The target is the penicillinase repressor from Gammaproteobacteria.

Target sequence: MDLNTNSTPGLSSLGDLEIAVLEFVWRTPEASVKQVHAELGVERGLALNTIQSTLDRLFRKQLLNREKISYAFHYSARVPREKLLAGLINEVLQRFENDKVSSLAAFVEVAEQLDGDALQALENELKSRRGSRGV

Starting binder sequence: GKEEVLEELEKELKKFLLEEGMIESEDEDIEEPAEQAAKEMDKEDYEELKKFFKEILKNDPEYLIKNLKEIINSGDLMNAQVLYYVVKKELQ

A model of the two together, with the target as the first chain:
């Protein structure tokens, strides 16, 4: 029972298909099963019921909300992409010795290597958080 | 009447299931898969949907055909089967 707990939303056991579905739903709110299947399922040779089961599993993991539109379930993200990513990063960092400076440096290095604009985006985000007008 | 609505619902659901590879021919029984879908659904969700579809069947049964087509268009395989199952059981 090592890392798979239902109390940690999306951090311990997300598969590749689940991640791909989350990425789609973050871009497409109120997504129908057909929309997700058309984007992800057809190219992977997956049946419609496999896509629906994946969406329901993500709903049960509290990563998606679900509502009835014309009595069919449509899915939207319960957790913003940034919040889930921050949780995953924190989970990885917690597996190492708690040296916050080197952990943050490694995160910045990885982000910079993945996206040429990531450092500027991070700087902008930090300015936004520090520049709150009530501080 | 209501029996004609059930026949059309069955036709539409069979077409959908055949297209999705859930059945191999239009001669296959679709009630058993629909019953299974109802059993696999969360009990609270099932009772909510059952109440809704029963009310429509009572008040405006023709609307169920349009409702099923909309559910199918969204790709909601589970709710399409549950709609059929609820109507079938009510008319038995």
């Amino acid at each position: 029972m090592d890392l798979n707990t239902n109390s940690t939303p999306g951090l311990s056991s997300l598969g590749d298909l689940e991640i791909a579905v989350l990425e789609f739903v973050w871009r497409t709110p109120e997504a129908s099963v057909k929309q997700v299947h058309a984007e992800l399922g057809v190219e992977r040779g997956l049946a419609l019921n496999t896509i629906q089961s994946t969406l329901d599993r993500l709903f049960r993991k509290q990563l998606l909300n679900r509502e009835k539109i014309s009595y069919a379930f449509h899915y939207s993200a319960r957790v913003p992409r940034e919040k889930l990513l921050a949780g995953l990063i924190n989970e990885v960092l917690q597996r190492f010795e708690n040296d916050k400076v080197s952990s943050l440096a490694a995160f910045v290095e990885v982000a910079e290597q993945l996206d040429g604009d990531a450092l500027q985006a991070l700087e902008n985000e930090l300015k936004s958080r520090r520049g709150s007008r009530g501080v | 009447g209501k029996e004609e609505v059930l026949e059309e619902l069955e036709k539409e659901l069979k077409k959908f299931l055949l297209e999705e590879g859930m059945i191999e021919s239009e001669d296959e029984d679709i009630e058993e898969p629909a019953e299974q879908a109802a059993k696999e659904m969360d009990k609270e969700d099932y009772e909510e949907l059952k109440k809704f579809f029963k009310e429509i069947l009572k008040n405006d049964p023709e609307y169920l055909i349009k409702n099923l087509k909309e559910i199918i268009n969204s790709g909601d395989l589970m709710n399409a089967q549950v709609l059929y199952y609820v109507v079938k059981k009510e008319l038995q």

Every structure and binding effect described here is computed rather than measured.

## Trial 1: E20I

What does E20I do in the binder's first helix? It is expected to hurt. Glu20 rests against the target's Leu48, whereas the isoleucine variant cannot be placed reliably. A leucine neighbor, it seems, does not guarantee that a hydrophobic side chain will suit.

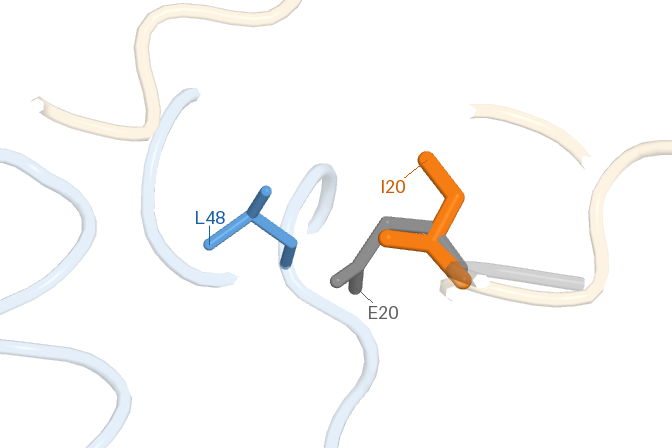
E20I overlaid on the earlier pose near target Leu48, with the old side chain gray, the new one orange and target residues blue. In every panel, a dashed line is a polar contact in that particular model; the text goes by what most predictions agree on, which may be fewer bonds.

## Trial 2: I71K

Can helix 4 take a charge through I71K? The swap is predicted to weaken binding. The binder's Ile71 lies against target Tyr71 and Ala72. Lysine gives no dependable pose, perhaps because its charge is costly to bury there.

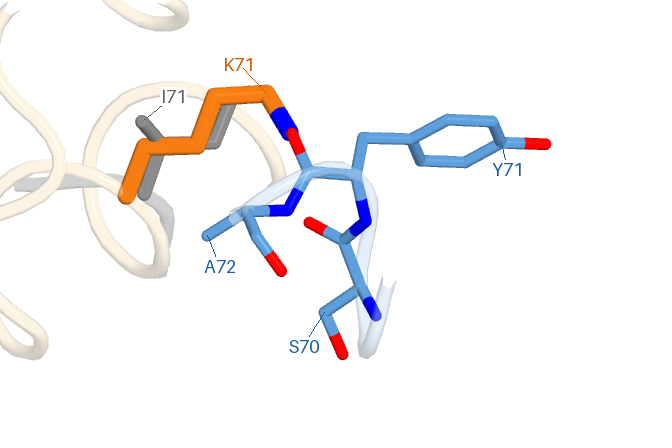
I71K overlaid on the earlier pose, with target Ser70, Tyr71 and Ala72.

## Trial 3: S74A

What happens when S74A removes a hydroxyl from helix 4? The variant scores above the start and becomes the best design so far. Both residues make backbone hydrogen bonds to the backbone of target Val33 and Lys34, so the contacts do not explain the gain. Alanine's preference for helices may steady that geometry.

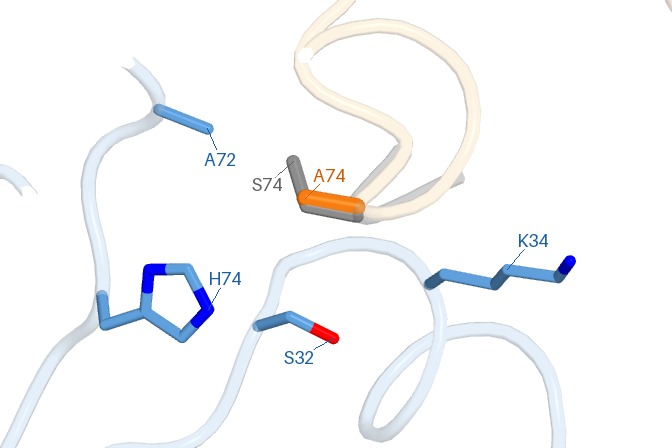
S74A with target Ser32, Lys34, Ala72 and His74.

## Trial 4: G75S and D76I

How does the loop after helix 4 respond to G75S with D76I? The pair is predicted to be very damaging. Gly75 only grazes the target, but Asp76 hydrogen-bonds to target Gln52 and the Phe73 backbone and touches Ala72. The variant has no reliable pose, and this trial cannot separate the two swaps.

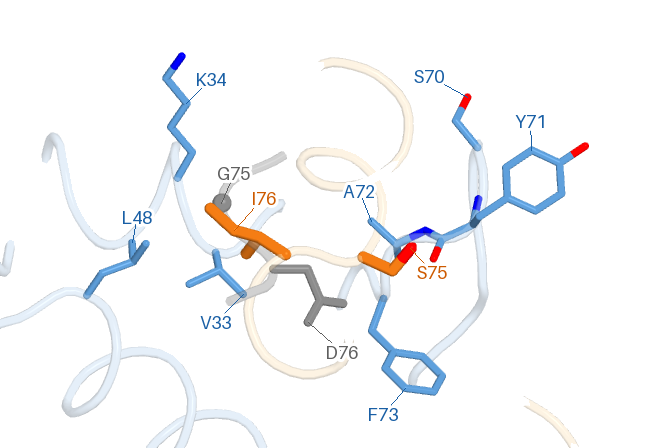
G75S and D76I overlaid on the earlier pose, near target Val33, Lys34, Ala72 and Phe73.

## Trial 5: E70K

And reversing a charge on helix 4, with E70K? This is expected to hurt badly. Glu70 leans on target Ser70, while lysine leaves the binder's placement uncertain. Glu70 has no salt bridge with the target to lose, so the size of the drop is unexplained.

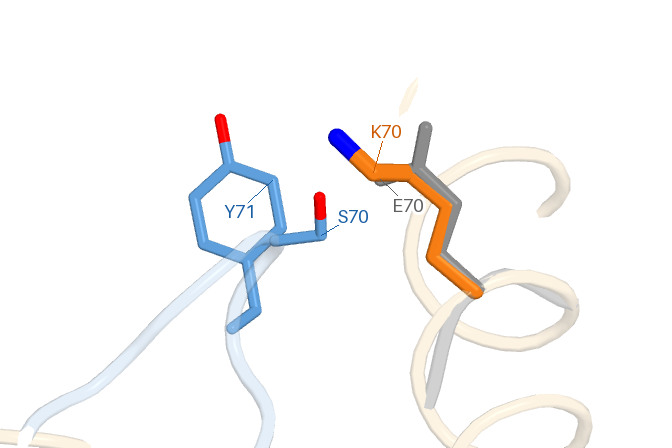
E70K overlaid on the earlier pose, with target Ser70 and Tyr71.

## Trial 6: D76E

Does one extra methylene, from D76E, matter in the loop? It is predicted to weaken binding. Glu76 touches target Ala72 and Phe73 but lacks aspartate's hydrogen bonds. Elsewhere, binder Asp45 gains a salt bridge to target Arg60, while Leu49, Asn67 and Glu70 of the binder lose contacts. The longer side chain probably shifts how the binder sits.

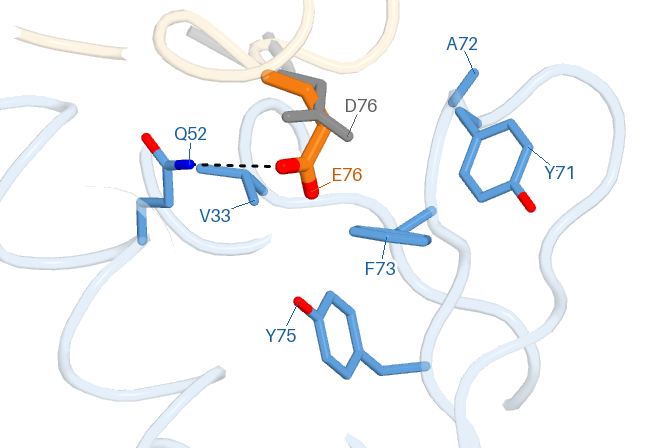
D76E among target residues including Gln52, Ala72 and Phe73.

## Trial 7: E20R

How does a long, positive side chain fare in helix 1, through E20R? It scores far below the best design so far. Glu20's contact with target Leu48 gives way to an uncertain pose. With isoleucine also disfavored, the acidic group may matter, though that contact does not show why.

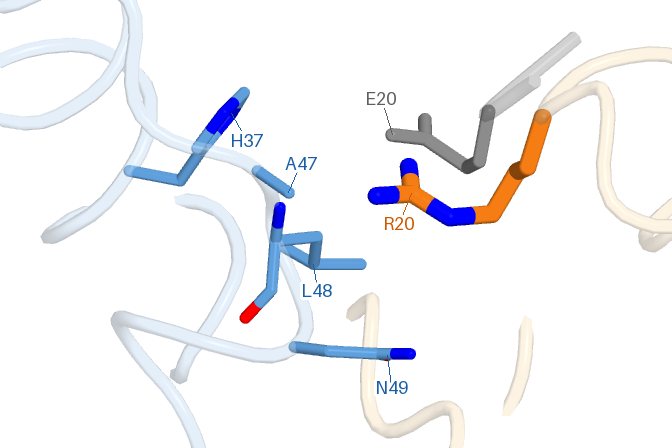
E20R with target His37, Ala47, Leu48 and Asn49.

## Trial 8: E70T and I71Y

What if neighbors on helix 4 change together, as E70T and I71Y? Binding is predicted to weaken sharply. The original residues meet target Ser70 and Tyr71, respectively, and the variant finds no convincing placement. Lost charge, added bulk or both could be responsible.

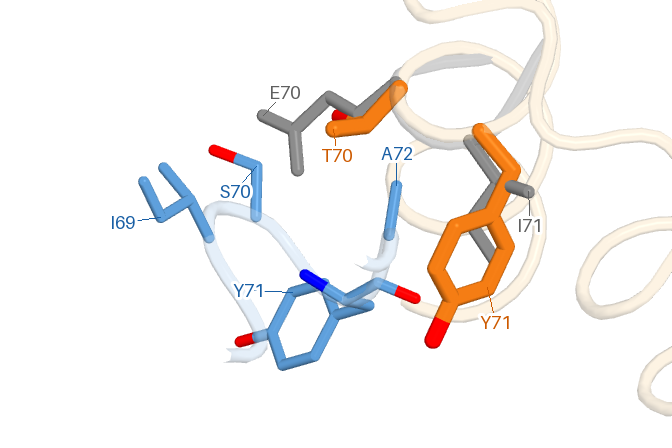
E70T and I71Y overlaid on the earlier pose, with target Ile69 through Ala72.

## Trial 9: F53Y and Y63E

What comes of pairing F53Y in helix 3 with Y63E in helix 4? The combination is predicted to be advantageous, and both swaps are carried forward. Phe53 has no steady target contact, and Tyr53 just brushes target Tyr71. At binder position 63, packing against that same tyrosine becomes a hydrogen bond. A carboxylate is a good partner for a tyrosine hydroxyl, but neither swap can be credited alone.

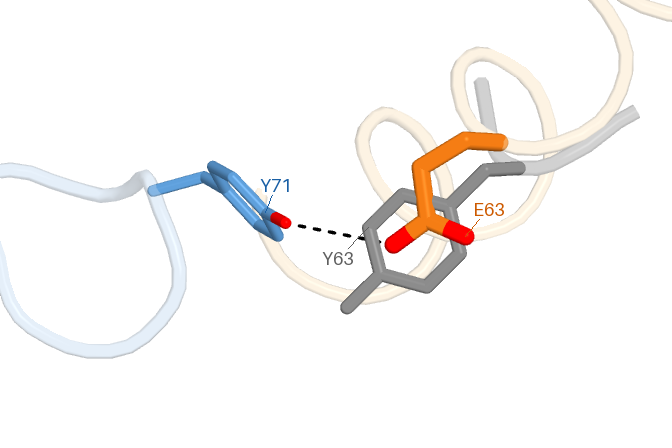
Y63E beside target Tyr71.

## Trial 10: D76I

What does D76I do on its own? It is expected to hurt greatly, even with Gly75 intact. Asp76 hydrogen-bonds to target Gln52 and the Phe73 backbone, whereas isoleucine yields no trustworthy pose. A branched, nonpolar side chain probably fits this polar spot poorly.

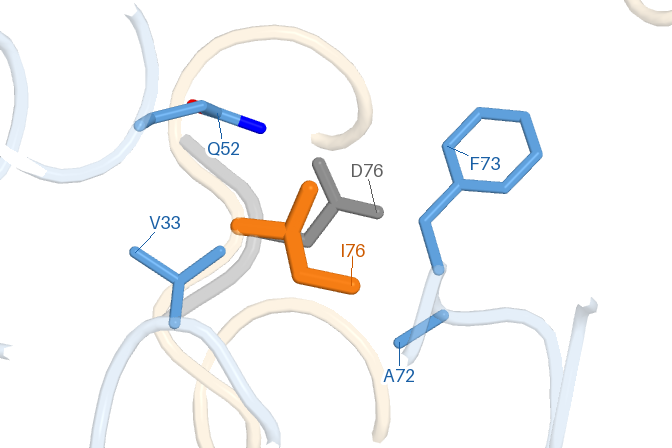
D76I overlaid on the earlier pose, with target Val33, Gln52, Ala72 and Phe73.

## Trial 11: E70S and I71M

How about a small serine and a flexible methionine, E70S with I71M? This pair scores far below the best design so far. Glu70 and Ile71 both now press on target Tyr71, and their replacements leave the complex ill defined. The fit around that ring may suffer from either swap.

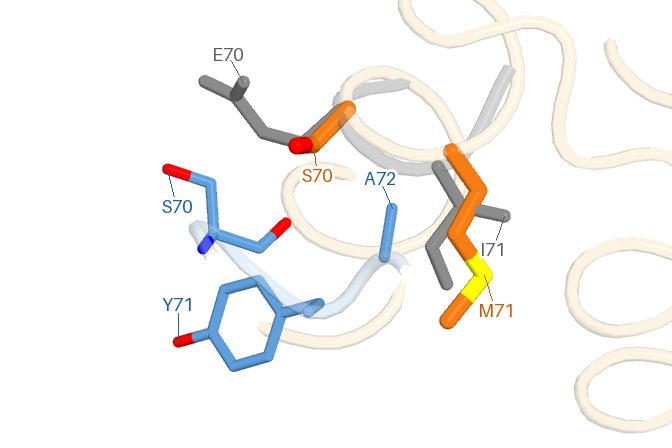
E70S and I71M overlaid on the earlier pose, with target Ser70, Tyr71 and Ala72.

## Trial 12: D76N

What if D76N keeps the loop residue's shape but removes its charge? The swap is predicted to be tolerated, with no gain, so Asp76 stays. Asn76 trades aspartate's hydrogen bonds for glancing contacts. Binder Met78 loses its bond to target Gln52, while binder Asn79 switches from the target's Tyr71 backbone to Gln52. Compared with glutamate and isoleucine, this suggests that being compact and polar matters more than charge.

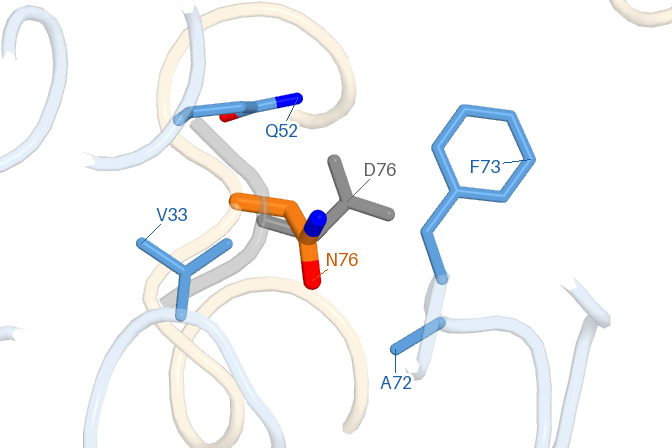
D76N with target Val33, Gln52, Ala72 and Phe73.

## Trial 13: L49S and E63D

Can side chains in helices 3 and 4 be shortened, by L49S and E63D? Together they are predicted to be severely damaging. Leu49 only skims target Lys68, and Glu63 hydrogen-bonds to target Tyr71. Aspartate may fall short, or serine may unsettle helix 3, but without a reliable pose or separate swaps the cause stays open.

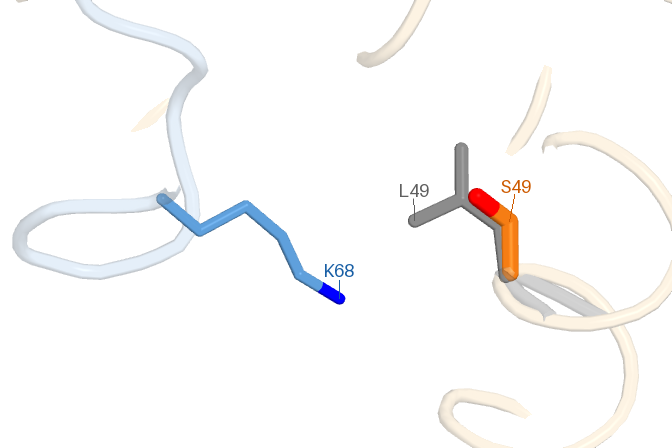
L49S overlaid on the earlier pose, beside target Lys68.

## Trial 14: N67A

What follows when N67A trims an amide from helix 4? The swap is predicted to strengthen binding and is kept. Ala67 sits against target Tyr71 as Asn67 does, and binder Glu63 now packs against that tyrosine too. A small, helix-favoring residue may let the ring settle closer.

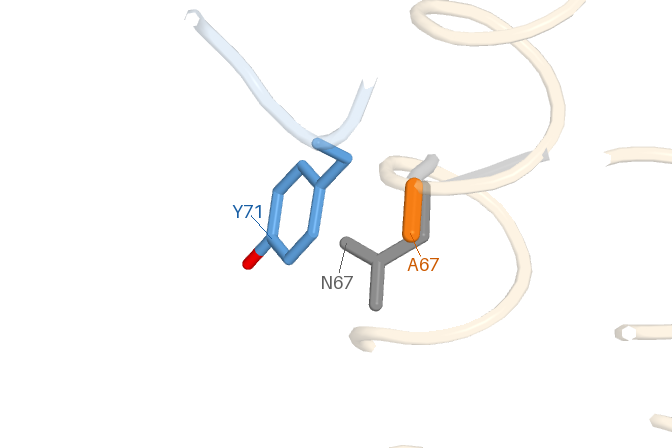
N67A beside target Tyr71.

## Trial 15: D42Y

Does D42Y, an aromatic ring in a binder loop, change anything? It scores about level with the best design so far and is not adopted. Both aspartate and tyrosine lie against target Arg60, so this contact apparently needs no negative charge.

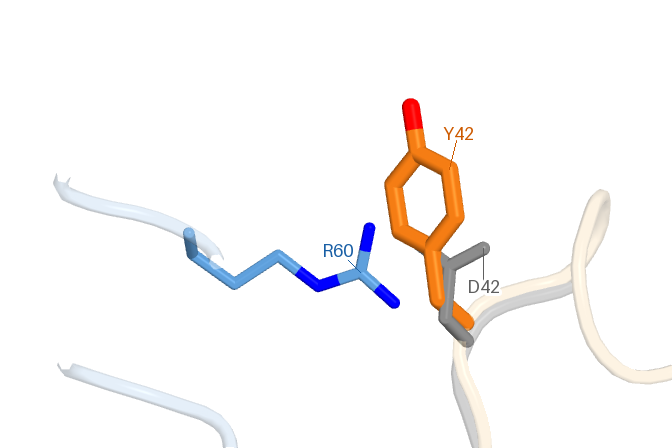
D42Y beside target Arg60.

## Trial 16: M78H

What does M78H bring to helix 5? It is predicted to be tolerated without benefit, and Met78 remains. Histidine keeps the backbone hydrogen bond to target Gln52 and adds side-chain bonds to target Asn49 and Gln52. These may only repay the cost of stripping water from the polar groups.

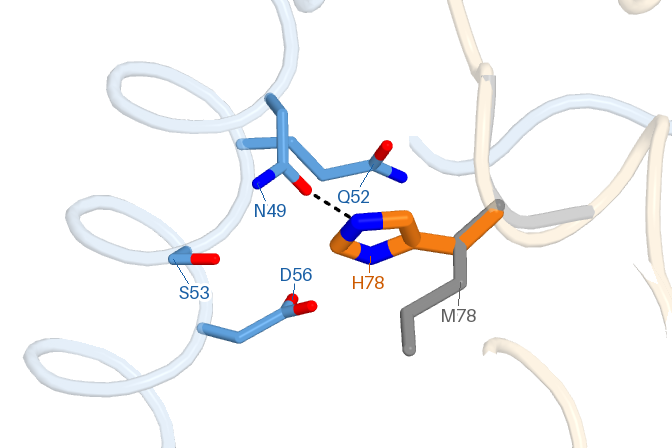
M78H with target Asn49, Gln52, Ser53 and Asp56.

## Trial 17: I71W and M78A

What about more bulk in helix 4 and less in helix 5, through I71W and M78A? The pair is expected to hurt substantially. Trp71 keeps contact with target Tyr71 and Ala72 and also reaches Phe73. However, binder positions 77 and 78 lose their backbone hydrogen bonds to target Gln52, and Asp76 loses its bond to the target's Phe73 backbone. The large ring may displace this segment, though alanine could contribute.

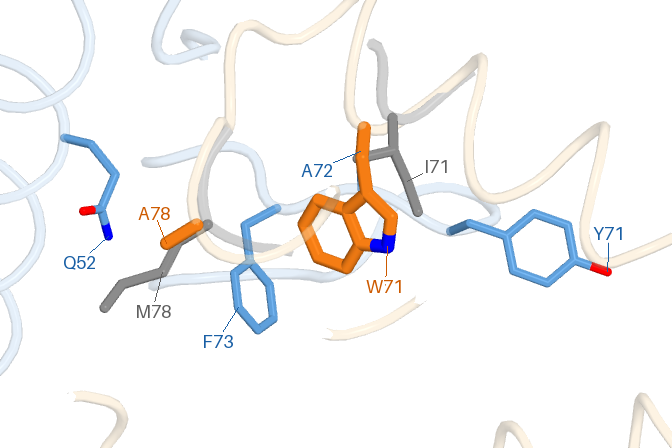
I71W and M78A with target Gln52, Tyr71, Ala72 and Phe73.

## What the target wants

The best design overall carries F53Y, Y63E, N67A and S74A, and scores far above the start, with a confidently predicted interface.

Final binder sequence: GKEEVLEELEKELKKFLLEEGMIESEDEDIEEPAEQAAKEMDKEDYEELKKFYKEILKNDPEELIKALKEIINAGDLMNAQVLYYVVKKELQ

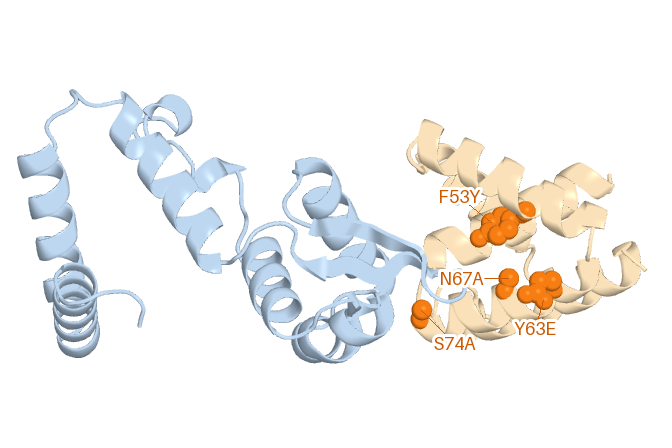
The final complex, with the target pale blue, the binder pale orange and side chains that differ from the start as orange spheres.

The predictions favor a close fit around target Tyr71, supplied by binder Phe52, a hydrogen-bonding Glu63 (tested only alongside Tyr53), a small Ala67, Glu70 and a hydrophobic Ile71. They also favor alanine at binder position 74, whose backbone pairs with target Val33 and Lys34, and a short polar residue at 76, near target Gln52 and Phe73. Binder residues 77 to 79 extend that hydrogen-bond network. Farther out, binder Phe16 and Glu20 cover target Leu48, and binder Asp45 forms salt bridges with target Arg60 and Arg66.

On the binder, the predictions disfavor positive charge at 20, 70 or 71, isoleucine at 20 or 76, and the longer glutamate at 76. Every paired change involving Ile71 also fares poorly, as does shortening Leu49 and Glu63 together. Positions 42 and 78 allow some variation, but extra contacts alone do not ensure stronger predicted binding.